The starting design was an antibody Fv whose heavy chain (HC) and light chain (LC) loops lay across a largely helical surface of a Vibrio tetratricopeptide repeat group 5 domain-containing protein, possibly a single domain of it. All structures and outcomes here are computed predictions, and real binding may differ.

Target sequence: MFGLAASTYRSLGMYSEALIYFEQTLNEYPSSIEVQPFYAMCLYNLGRHKEATSLLLKLLVSTTNSDAINEYQRAISLYAQDLDKTW

Starting design: VH: EVQLVESGGGVVQPGGSLRLSCVASGFTFSKYDFNWVRQAPGKGLEWVAFVLRGSGKKYYAESVRGRFTISRDDSKNTVFLQMDSLRPEDTAIYYCAKAQIYFIAGKQIIVFAHWGQGTLVTVSS VL: QSALTQPASVSGSPGQSITISCTGTTSDVGRLNYLSWYQQHPGKAPKAIIFDVTKRLSGISNRFSGSKFGNTASLTISGLQAEDEADYYCAAEAGLFTWLFGGGTKVTVL

Structure prediction before any mutation:
Amino acid sequence: MFGLAASTYRSLGMYSEALIYFEQTLNEYPSSIEVQPFYAMCLYNLGRHKEATSLLLKLLVSTTNSDAINEYQRAISLYAQDLDKTW
Amino acid sequence: EVQLVESGGGVVQPGGSLRLSCVASGFTFSKYDFNWVRQAPGKGLEWVAFVLRGSGKKYYAESVRGRFTISRDDSKNTVFLQMDSLRPEDTAIYYCAKAQIYFIAGKQIIVFAHWGQGTLVTVSS
Amino acid sequence: QSALTQPASVSGSPGQSITISCTGTTSDVGRLNYLSWYQQHPGKAPKAIIFDVTKRLSGISNRFSGSKFGNTASLTISGLQAEDEADYYCAAEAGLFTWLFGGGTKVTVL
Repeated sequence: MFGLAASTYRSLGMYSEALIYFEQTLNEYPSSIEVQPFYAMCLYNLGRHKEATSLLLKLLVSTTNSDAINEYQRAISLYAQDLDKTW
Repeated sequence: EVQLVESGGGVVQPGGSLRLSCVASGFTFSKYDFNWVRQAPGKGLEWVAFVLRGSGKKYYAESVRGRFTISRDDSKNTVFLQMDSLRPEDTAIYYCAKAQIYFIAGKQIIVFAHWGQGTLVTVSS
Repeated sequence: QSALTQPASVSGSPGQSITISCTGTTSDVGRLNYLSWYQQHPGKAPKAIIFDVTKRLSGISNRFSGSKFGNTASLTISGLQAEDEADYYCAAEAGLFTWLFGGGTKVTVL
């Protein structure tokens, strides 16, 4: 279930407020993973690109049925843990 | 009150099998992920396996991959650990732990917030 | 040996502050970005006390605090009490939905 207030705040450019409501929604409804992409877009709007990318990569590997992506699950997961780390 | 009660431990010979159960109560089972963590006598904690809510996707420590299977039955509020090809080094108290998920400051954070009291598995010839 | 290295034991007198270290030794645990602390009294199940390096779980005394510098996380117990005598473990994510525990630190209250 979307956080309706969070979607409204984001569409009005009130990104910090939207972020708080997205976090509340995700913490109250942890099975509502469809909210996570919007949370990540809100992080992007705030310039927090590493956090946004990390969340989306974790969501990708935890939800995918692609054998091709699953073959790289460990590598993707390690990069998502710290995107600036050189290996 | 959150409760996790493990059962199914016992004594088994190397190469044998056991199935552990963890019955949960006091919370909405389907909202949470679950783990098995073990502790050999006199030793530290070792993470064993993790099962996601919803999809039931499963993750394992390398030491048990291919021998152990974690599963969940949301209709029975129960987590299982099927242990096959048991070895003496699998001897431990096995704890069931509920994972608490937090979304804070742009991070997904997972902590093992609630634990059962454990069930003893002894693998001995 | 362990990807997360802790001292085997730390001791202190009642009322003192003690610190338990947890040092990441492999790239799999990274810079300890996702680190938690667990307390275990003898014969009991572990109990989570700190998550995300610094955050206390609900009901945990503010005498417990966490910090990190470089690849080393620290758990500090101020105002040491007899009930704090226990084993303490750090744990870090070592990839998506996989964890490694430190070897544990026995805290003795003198």

Numbering is sequential along each chain, and residues without an HC or LC label belong to the target. In CDR-H3, HC F103 rested against L26, Q36 and Y39, while the loop backbone hydrogen-bonded to E23, N27, Y39 and R48. CDR-H2 reached P30, V61, S62, N70 and Q73. LC Y34 and CDR-L3 gathered around K58, S77 and Q81, and CDR-L1 formed salt bridges with R74 and D82. Each variant was built on, and compared with, the current lead, initially this design.

The first variant, LC R31L, replaced the arginine paired with D82. It ranked level with the starting design and was not retained. The leucine found no stable partner, suggesting that this salt bridge contributed little.

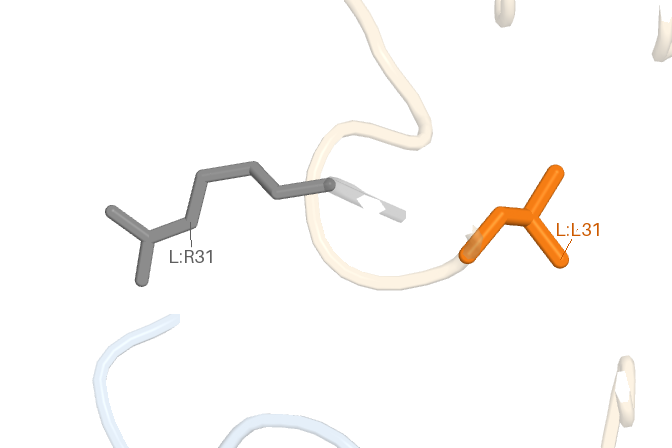
LC R31L with the old binder laid onto the new pose, in the close-up colours of gray for the old side chain, orange for the new and blue for target residues, though none is near enough to be drawn here. Each close-up shows one of several predicted models, with close polar atoms joined by dashes; the discussion ignores those that don't recur across predictions.

HC Y102F + HC G106S changed a tyrosine that grazed N27 and a glycine whose backbone hydrogen-bonded to E23 and Y39. The variant was a much poorer predicted binder and could not be placed reliably on the target. A side chain at HC 106 may have crowded the loop, although the two mutations were not separated.

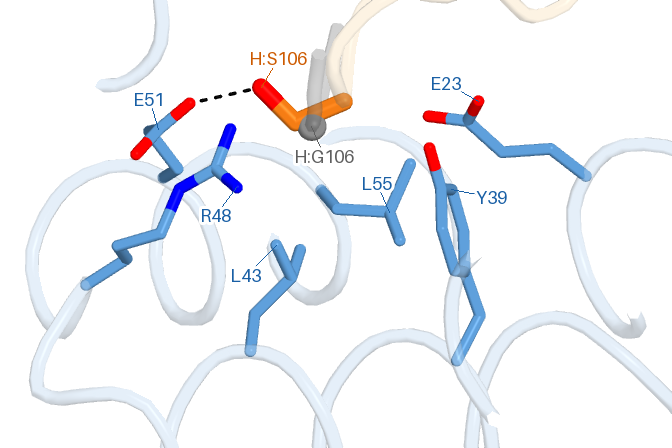
HC G106S beside target E23, Y39, L43, R48, E51 and L55.

HC K31N altered a CDR-H1 lysine in faint contact with E28, P30 and S31. It was predicted to be harmless but no improvement, and the lead stood. The asparagine lay against S31 and hydrogen-bonded to it, HC Y32 met P30, HC F103 reached L55, and HC Y59 bonded to Q73. These additions evidently did not amount to an advantage.

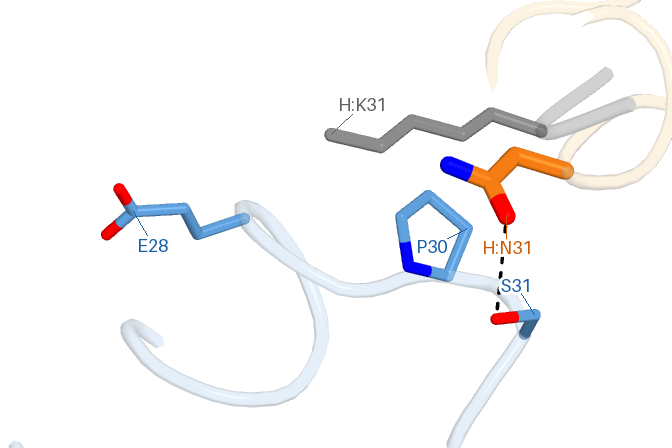
HC K31N with target E28, P30 and S31.

In HC Y59T + HC Q108I + LC Y34R, the original HC tyrosine lay against Q73, and the glutamine brushed Q36, L55 and K58. The LC tyrosine hydrogen-bonded to K58 and rested on Q81. This variant came out far behind in the prediction, with no dependable binding mode. Removing both aromatic rings and putting a positive charge near K58 were plausible causes.

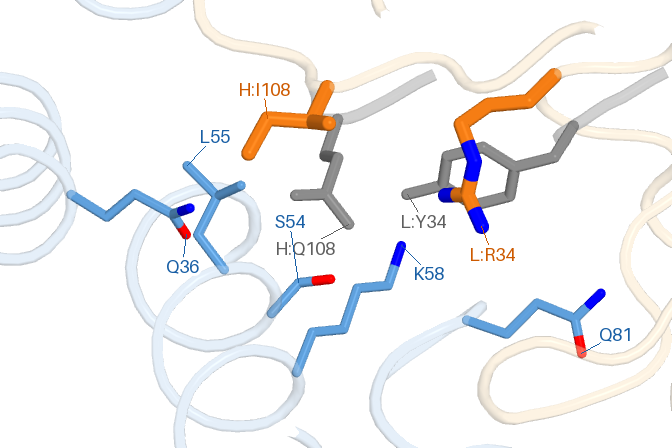
HC Q108I and LC Y34R laid onto the earlier design's pose, with target Q36, S54, L55, K58 and Q81.

HC G106A added just a methyl group to the glycine bonded to E23 and Y39. It ranked far lower, and the model could not settle on a pose. Since this mutation stood alone, the site appeared to need glycine, either for close approach or for a backbone conformation that other residues adopt poorly.

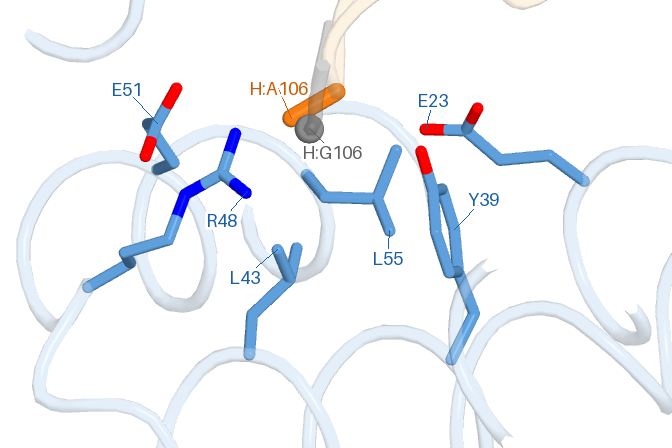
HC G106A among target E23, Y39, L43, R48, E51 and L55.

HC I104T + LC G30S + LC G95A involved three residues with little hold on the target. HC I104 skimmed E23 and Y39, LC G30 had no stable contact, and LC G95 lay loosely by S77, L78 and Q81. The variant was a better predicted binder and became the current lead.

LC A95 now sat against S77 and L78, whereas HC T104 remained marginal and LC S30 only brushed D82 and K85. At K58, HC Q108 gained packing and a backbone hydrogen bond, LC E93 gained a salt bridge, and LC Y34 lost its hydrogen bond. The alanine may have filled a shallow gap against the helix, but no mutation could be credited individually.

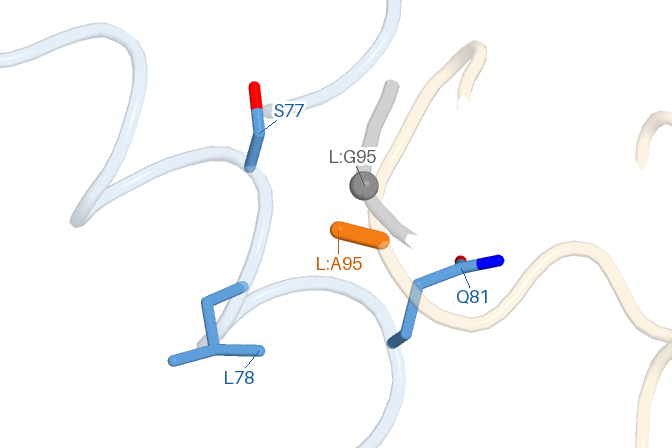
LC G95A with target S77, L78 and Q81.

LC A94L + LC A95Q enlarged two CDR-L3 alanines, the first barely reaching L78 and Q81 and the second seated on S77 and L78. The pair was predicted to be very harmful. The leucine only grazed Q81, and the glutamine R74 and Q81. LC Y34 lost its packing on Q81, and HC E62 its salt bridge with R74, though an unfavorable approach of HC R65 to R74 also disappeared. The longer side chains probably kept the loop from lying flush with the helix.

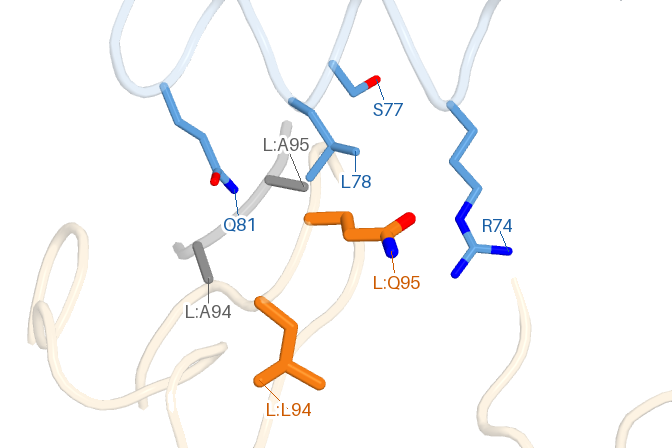
LC A94L and LC A95Q with target R74, S77, L78 and Q81.

HC Y59T + HC F103V + LC L96Q altered the tyrosine on Q73, the phenylalanine on L26, Q36 and Y39, and a leucine contacting K58, V61, S77, A80 and Q81. That leucine also shared a backbone-to-backbone hydrogen bond with S77. The variant ranked far below the current lead and had no credible pose. Shrinking two aromatics while making the leucine polar probably removed too much nonpolar packing.

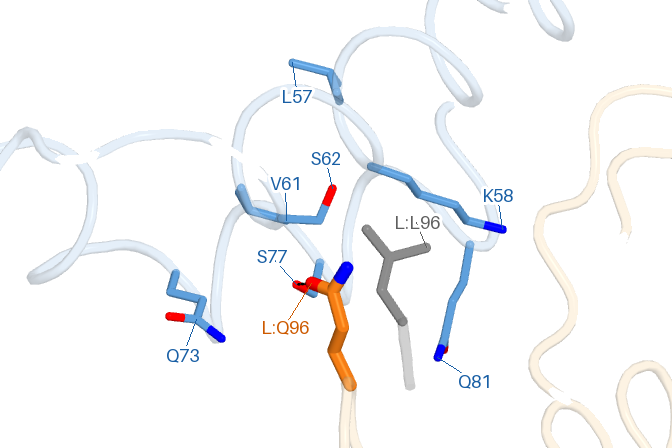
LC L96Q with target L57, K58, V61, S62, Q73, S77 and Q81.

HC K31D reversed the charge of a lysine that, in the current lead, only skimmed S31. It came out ahead in the prediction and was carried forward. The aspartate hydrogen-bonded to S31, and LC Y34 regained its bond to K58. Meanwhile, LC E93 lost its salt bridge and LC L96 its packing on A80 and Q81. A short acceptor suits a serine hydroxyl, but asparagine had bonded to S31 without benefit in the starting design, so the bond alone did not explain the gain.

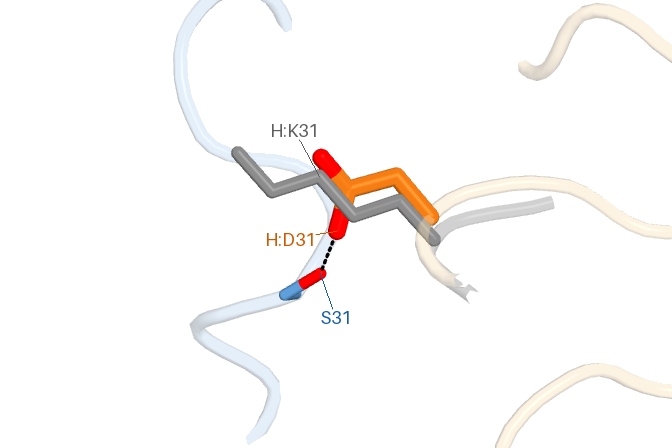
HC K31D next to target S31.

HC L52I + LC Y34I + LC E93I placed isoleucine at three sites. HC L52 had rested on S62, LC Y34 had engaged K58 and Q81, and LC E93 had lain against Q81 with a backbone hydrogen bond to it. The result was a far poorer predicted binder whose placement was uncertain. Two branched, nonpolar side chains were probably ill matched to the polar K58 and Q81 patch, although the HC mutation may also have contributed.

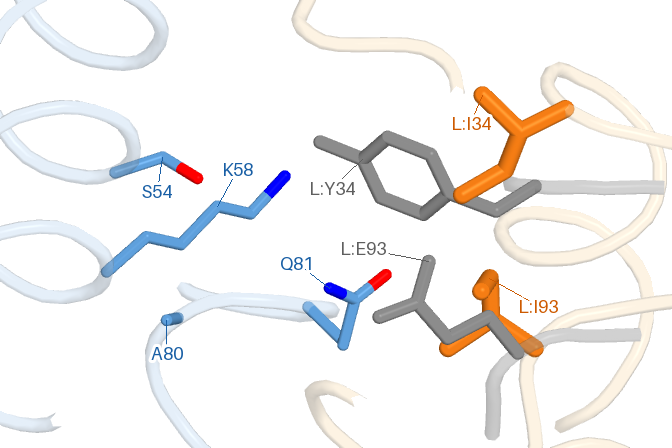
LC Y34I and LC E93I with target S54, K58, A80 and Q81.

HC D31H + LC A94P exchanged the aspartate bonded to S31 and the alanine loosely adjoining L78 and Q81. The variant ranked higher and took over as the current lead. The histidine lay against S31, the proline remained at the margin, and LC L96 recovered its packing on Q81. HC L52 and LC F97 lost their packing on S62, and LC S27 a hydrogen bond to K85. Proline may have steadied CDR-L3, but the contacts offered no clear explanation and neither mutation was tested alone.

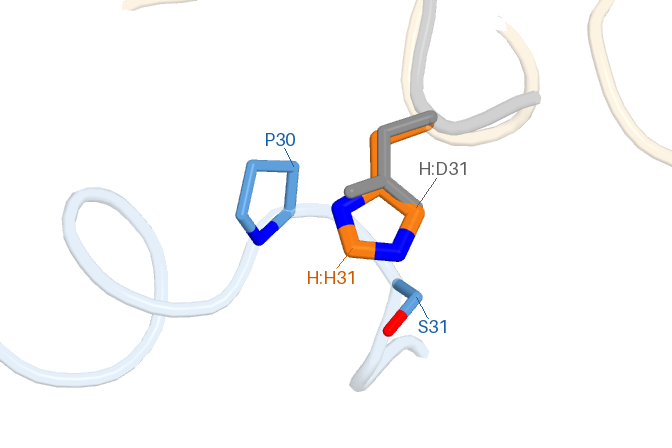
HC D31H with target P30 and S31.

HC H31D + HC R53H + HC S55T changed the histidine on S31, an arginine hydrogen-bonded to the P30 backbone, and a serine just reaching S62. The prediction put it about even with the current lead, which was kept. HC D31 bonded to and lay against S31, HC H53 merely brushed S31, and HC T55 met T63. HC L52 and LC F97 returned to S62. The lost P30 bond was apparently either minor or offset by these gains.

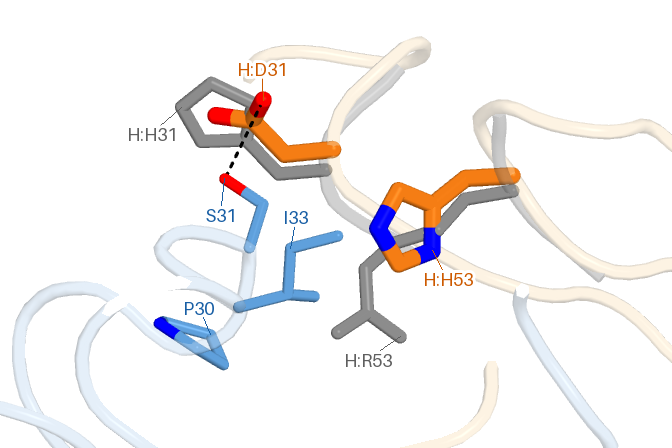
HC H31D and HC R53H with target P30, S31 and I33.

LC Y34R, now on its own, replaced the tyrosine that hydrogen-bonded to K58 and rested on Q81. It was predicted to be strongly harmful. The arginine still lay against Q81 and bonded to its backbone, but brought a positive charge close to K58. HC Q108 lost its hold on K58, and LC L96 its packing on Q81. Charge repulsion probably outweighed the contacts gained elsewhere, at S62 and between LC E93 and Q81.

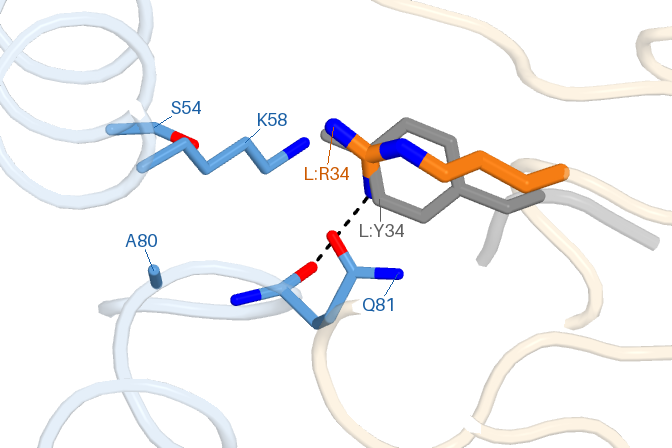
LC Y34R with target S54, K58, A80 and Q81.

HC G106V put a branched side chain on the glycine whose backbone bonded to E23 and Y39. The variant fell far behind in the prediction. The valine pressed against R48 and E51, and the position's backbone bonds were lost, while HC L52 and LC F97 regained S62. As with alanine, a side chain here seemed incompatible with the loop's close fit.

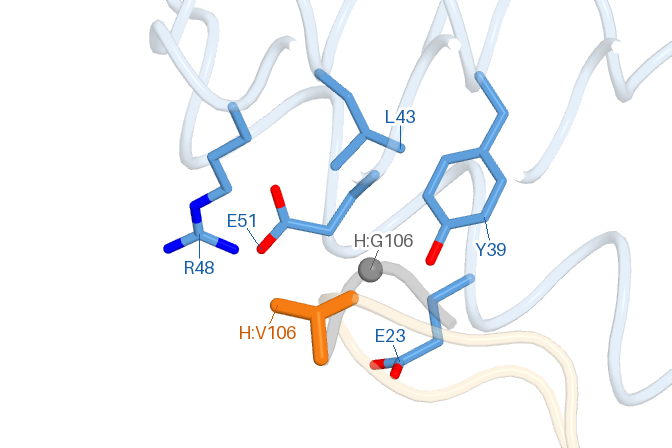
HC G106V with target E23, Y39, L43, R48 and E51.

HC F103G + LC D28N removed the ring lying on L26, Q36 and Y39 and neutralized an aspartate that by then formed a salt bridge with K85. The variant ranked much lower, and no trustworthy pose emerged. Loss of the ring was the likelier cause, since glycine would leave that patch uncovered and loosen the backbone bonded to N27, but the lost charge could not be excluded.

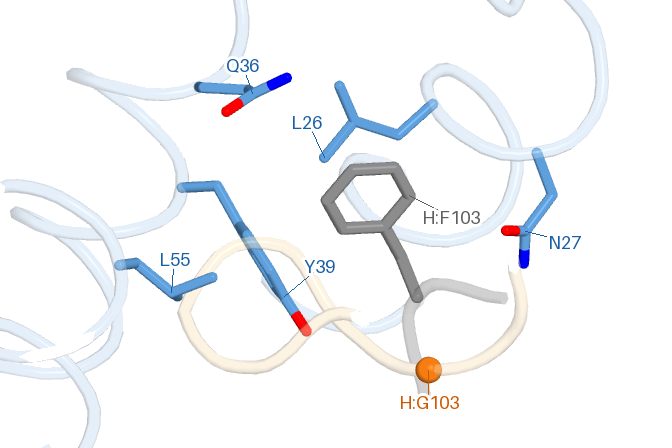
HC F103G laid onto the earlier design's pose, with target L26, N27, Q36, Y39 and L55.

HC I101F + HC Y102S changed two CDR-H3 residues that only grazed N27. This was a poorer predicted binder, though by a more moderate margin. Both replacements still just reached N27, and HC L52 regained its packing on S62. The contacts did not account for the decline, which may have reflected weaker internal support for the loop.

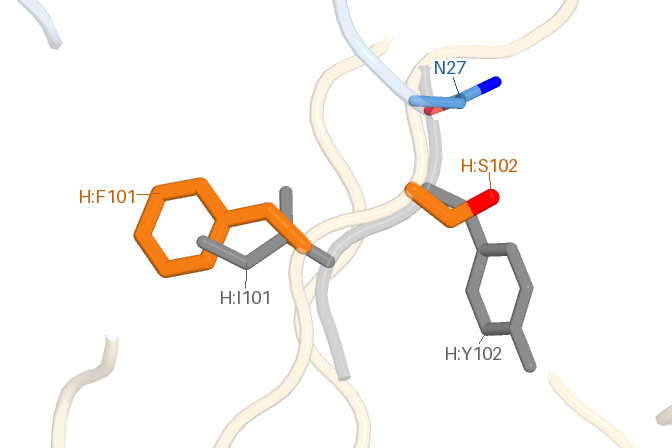
HC I101F and HC Y102S near target N27.

HC L52A + HC G106K + LC Y34L altered a leucine now barely reaching S62, the glycine bonded to E23 and Y39, and the tyrosine engaging K58 and Q81. The variant came out far behind in the prediction and lacked a reliable pose. The earlier single mutations suggested that the lysine alone could have caused this, while leucine at LC 34 could not hydrogen-bond to K58.

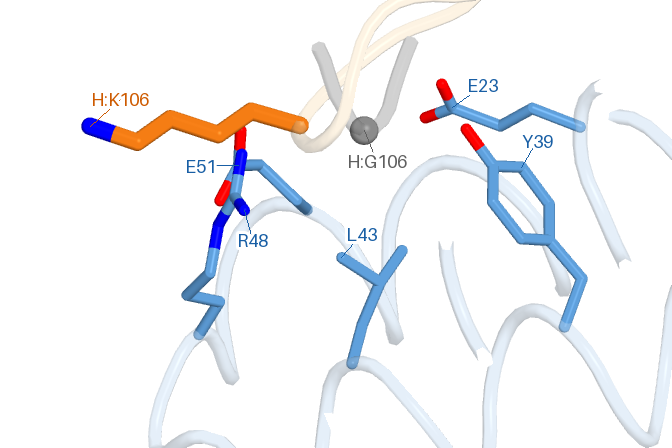
HC G106K laid onto the earlier design's pose, with target E23, Y39, L43, R48 and E51.

The best design overall was therefore the lead established by HC D31H + LC A94P. Relative to the start, it carried HC K31H + HC I104T + LC G30S + LC A94P + LC G95A. It was a far better predicted binder than the starting design, and its interface was modelled with confidence.

Final design: VH: EVQLVESGGGVVQPGGSLRLSCVASGFTFSHYDFNWVRQAPGKGLEWVAFVLRGSGKKYYAESVRGRFTISRDDSKNTVFLQMDSLRPEDTAIYYCAKAQIYFTAGKQIIVFAHWGQGTLVTVSS VL: QSALTQPASVSGSPGQSITISCTGTTSDVSRLNYLSWYQQHPGKAPKAIIFDVTKRLSGISNRFSGSKFGNTASLTISGLQAEDEADYYCAAEPALFTWLFGGGTKVTVL

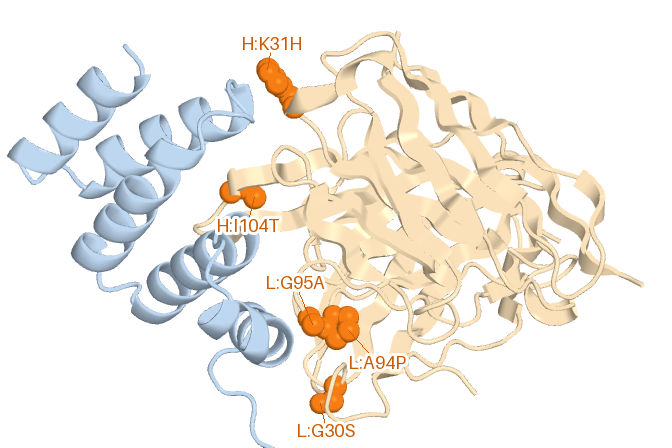
The whole final complex, with the target in pale blue, the binder in pale orange and the side chains that differ from the start as orange spheres.

Against this target, the predictions favored a close-fitting CDR-H3, with glycine at HC 106 and backbone hydrogen bonds from HC 105 and 106 to E23, Y39 and R48. They also favored tyrosine at LC 34, offering a neutral hydrogen-bonding partner to K58 and a ring to Q81. Large aromatics at HC 103 and HC 59 and leucine at LC 96 supplied packing, although these were only ever changed in combination. The best design also held K58 through HC Q108, Q81 through LC E93, and V61, T64 and N70 through HC K57.

Compact residues suited the helix face at S77 and L78, with proline at LC 94 and alanine at LC 95. The periphery was more permissive: aspartate or histidine at HC 31 served beside S31, and the salt bridge to D82 appeared dispensable in the starting design. The predictions argued against any side chain at HC 106, a positive charge beside K58, long side chains at LC 94 and 95 together, and stripping away the aromatic and leucine packing.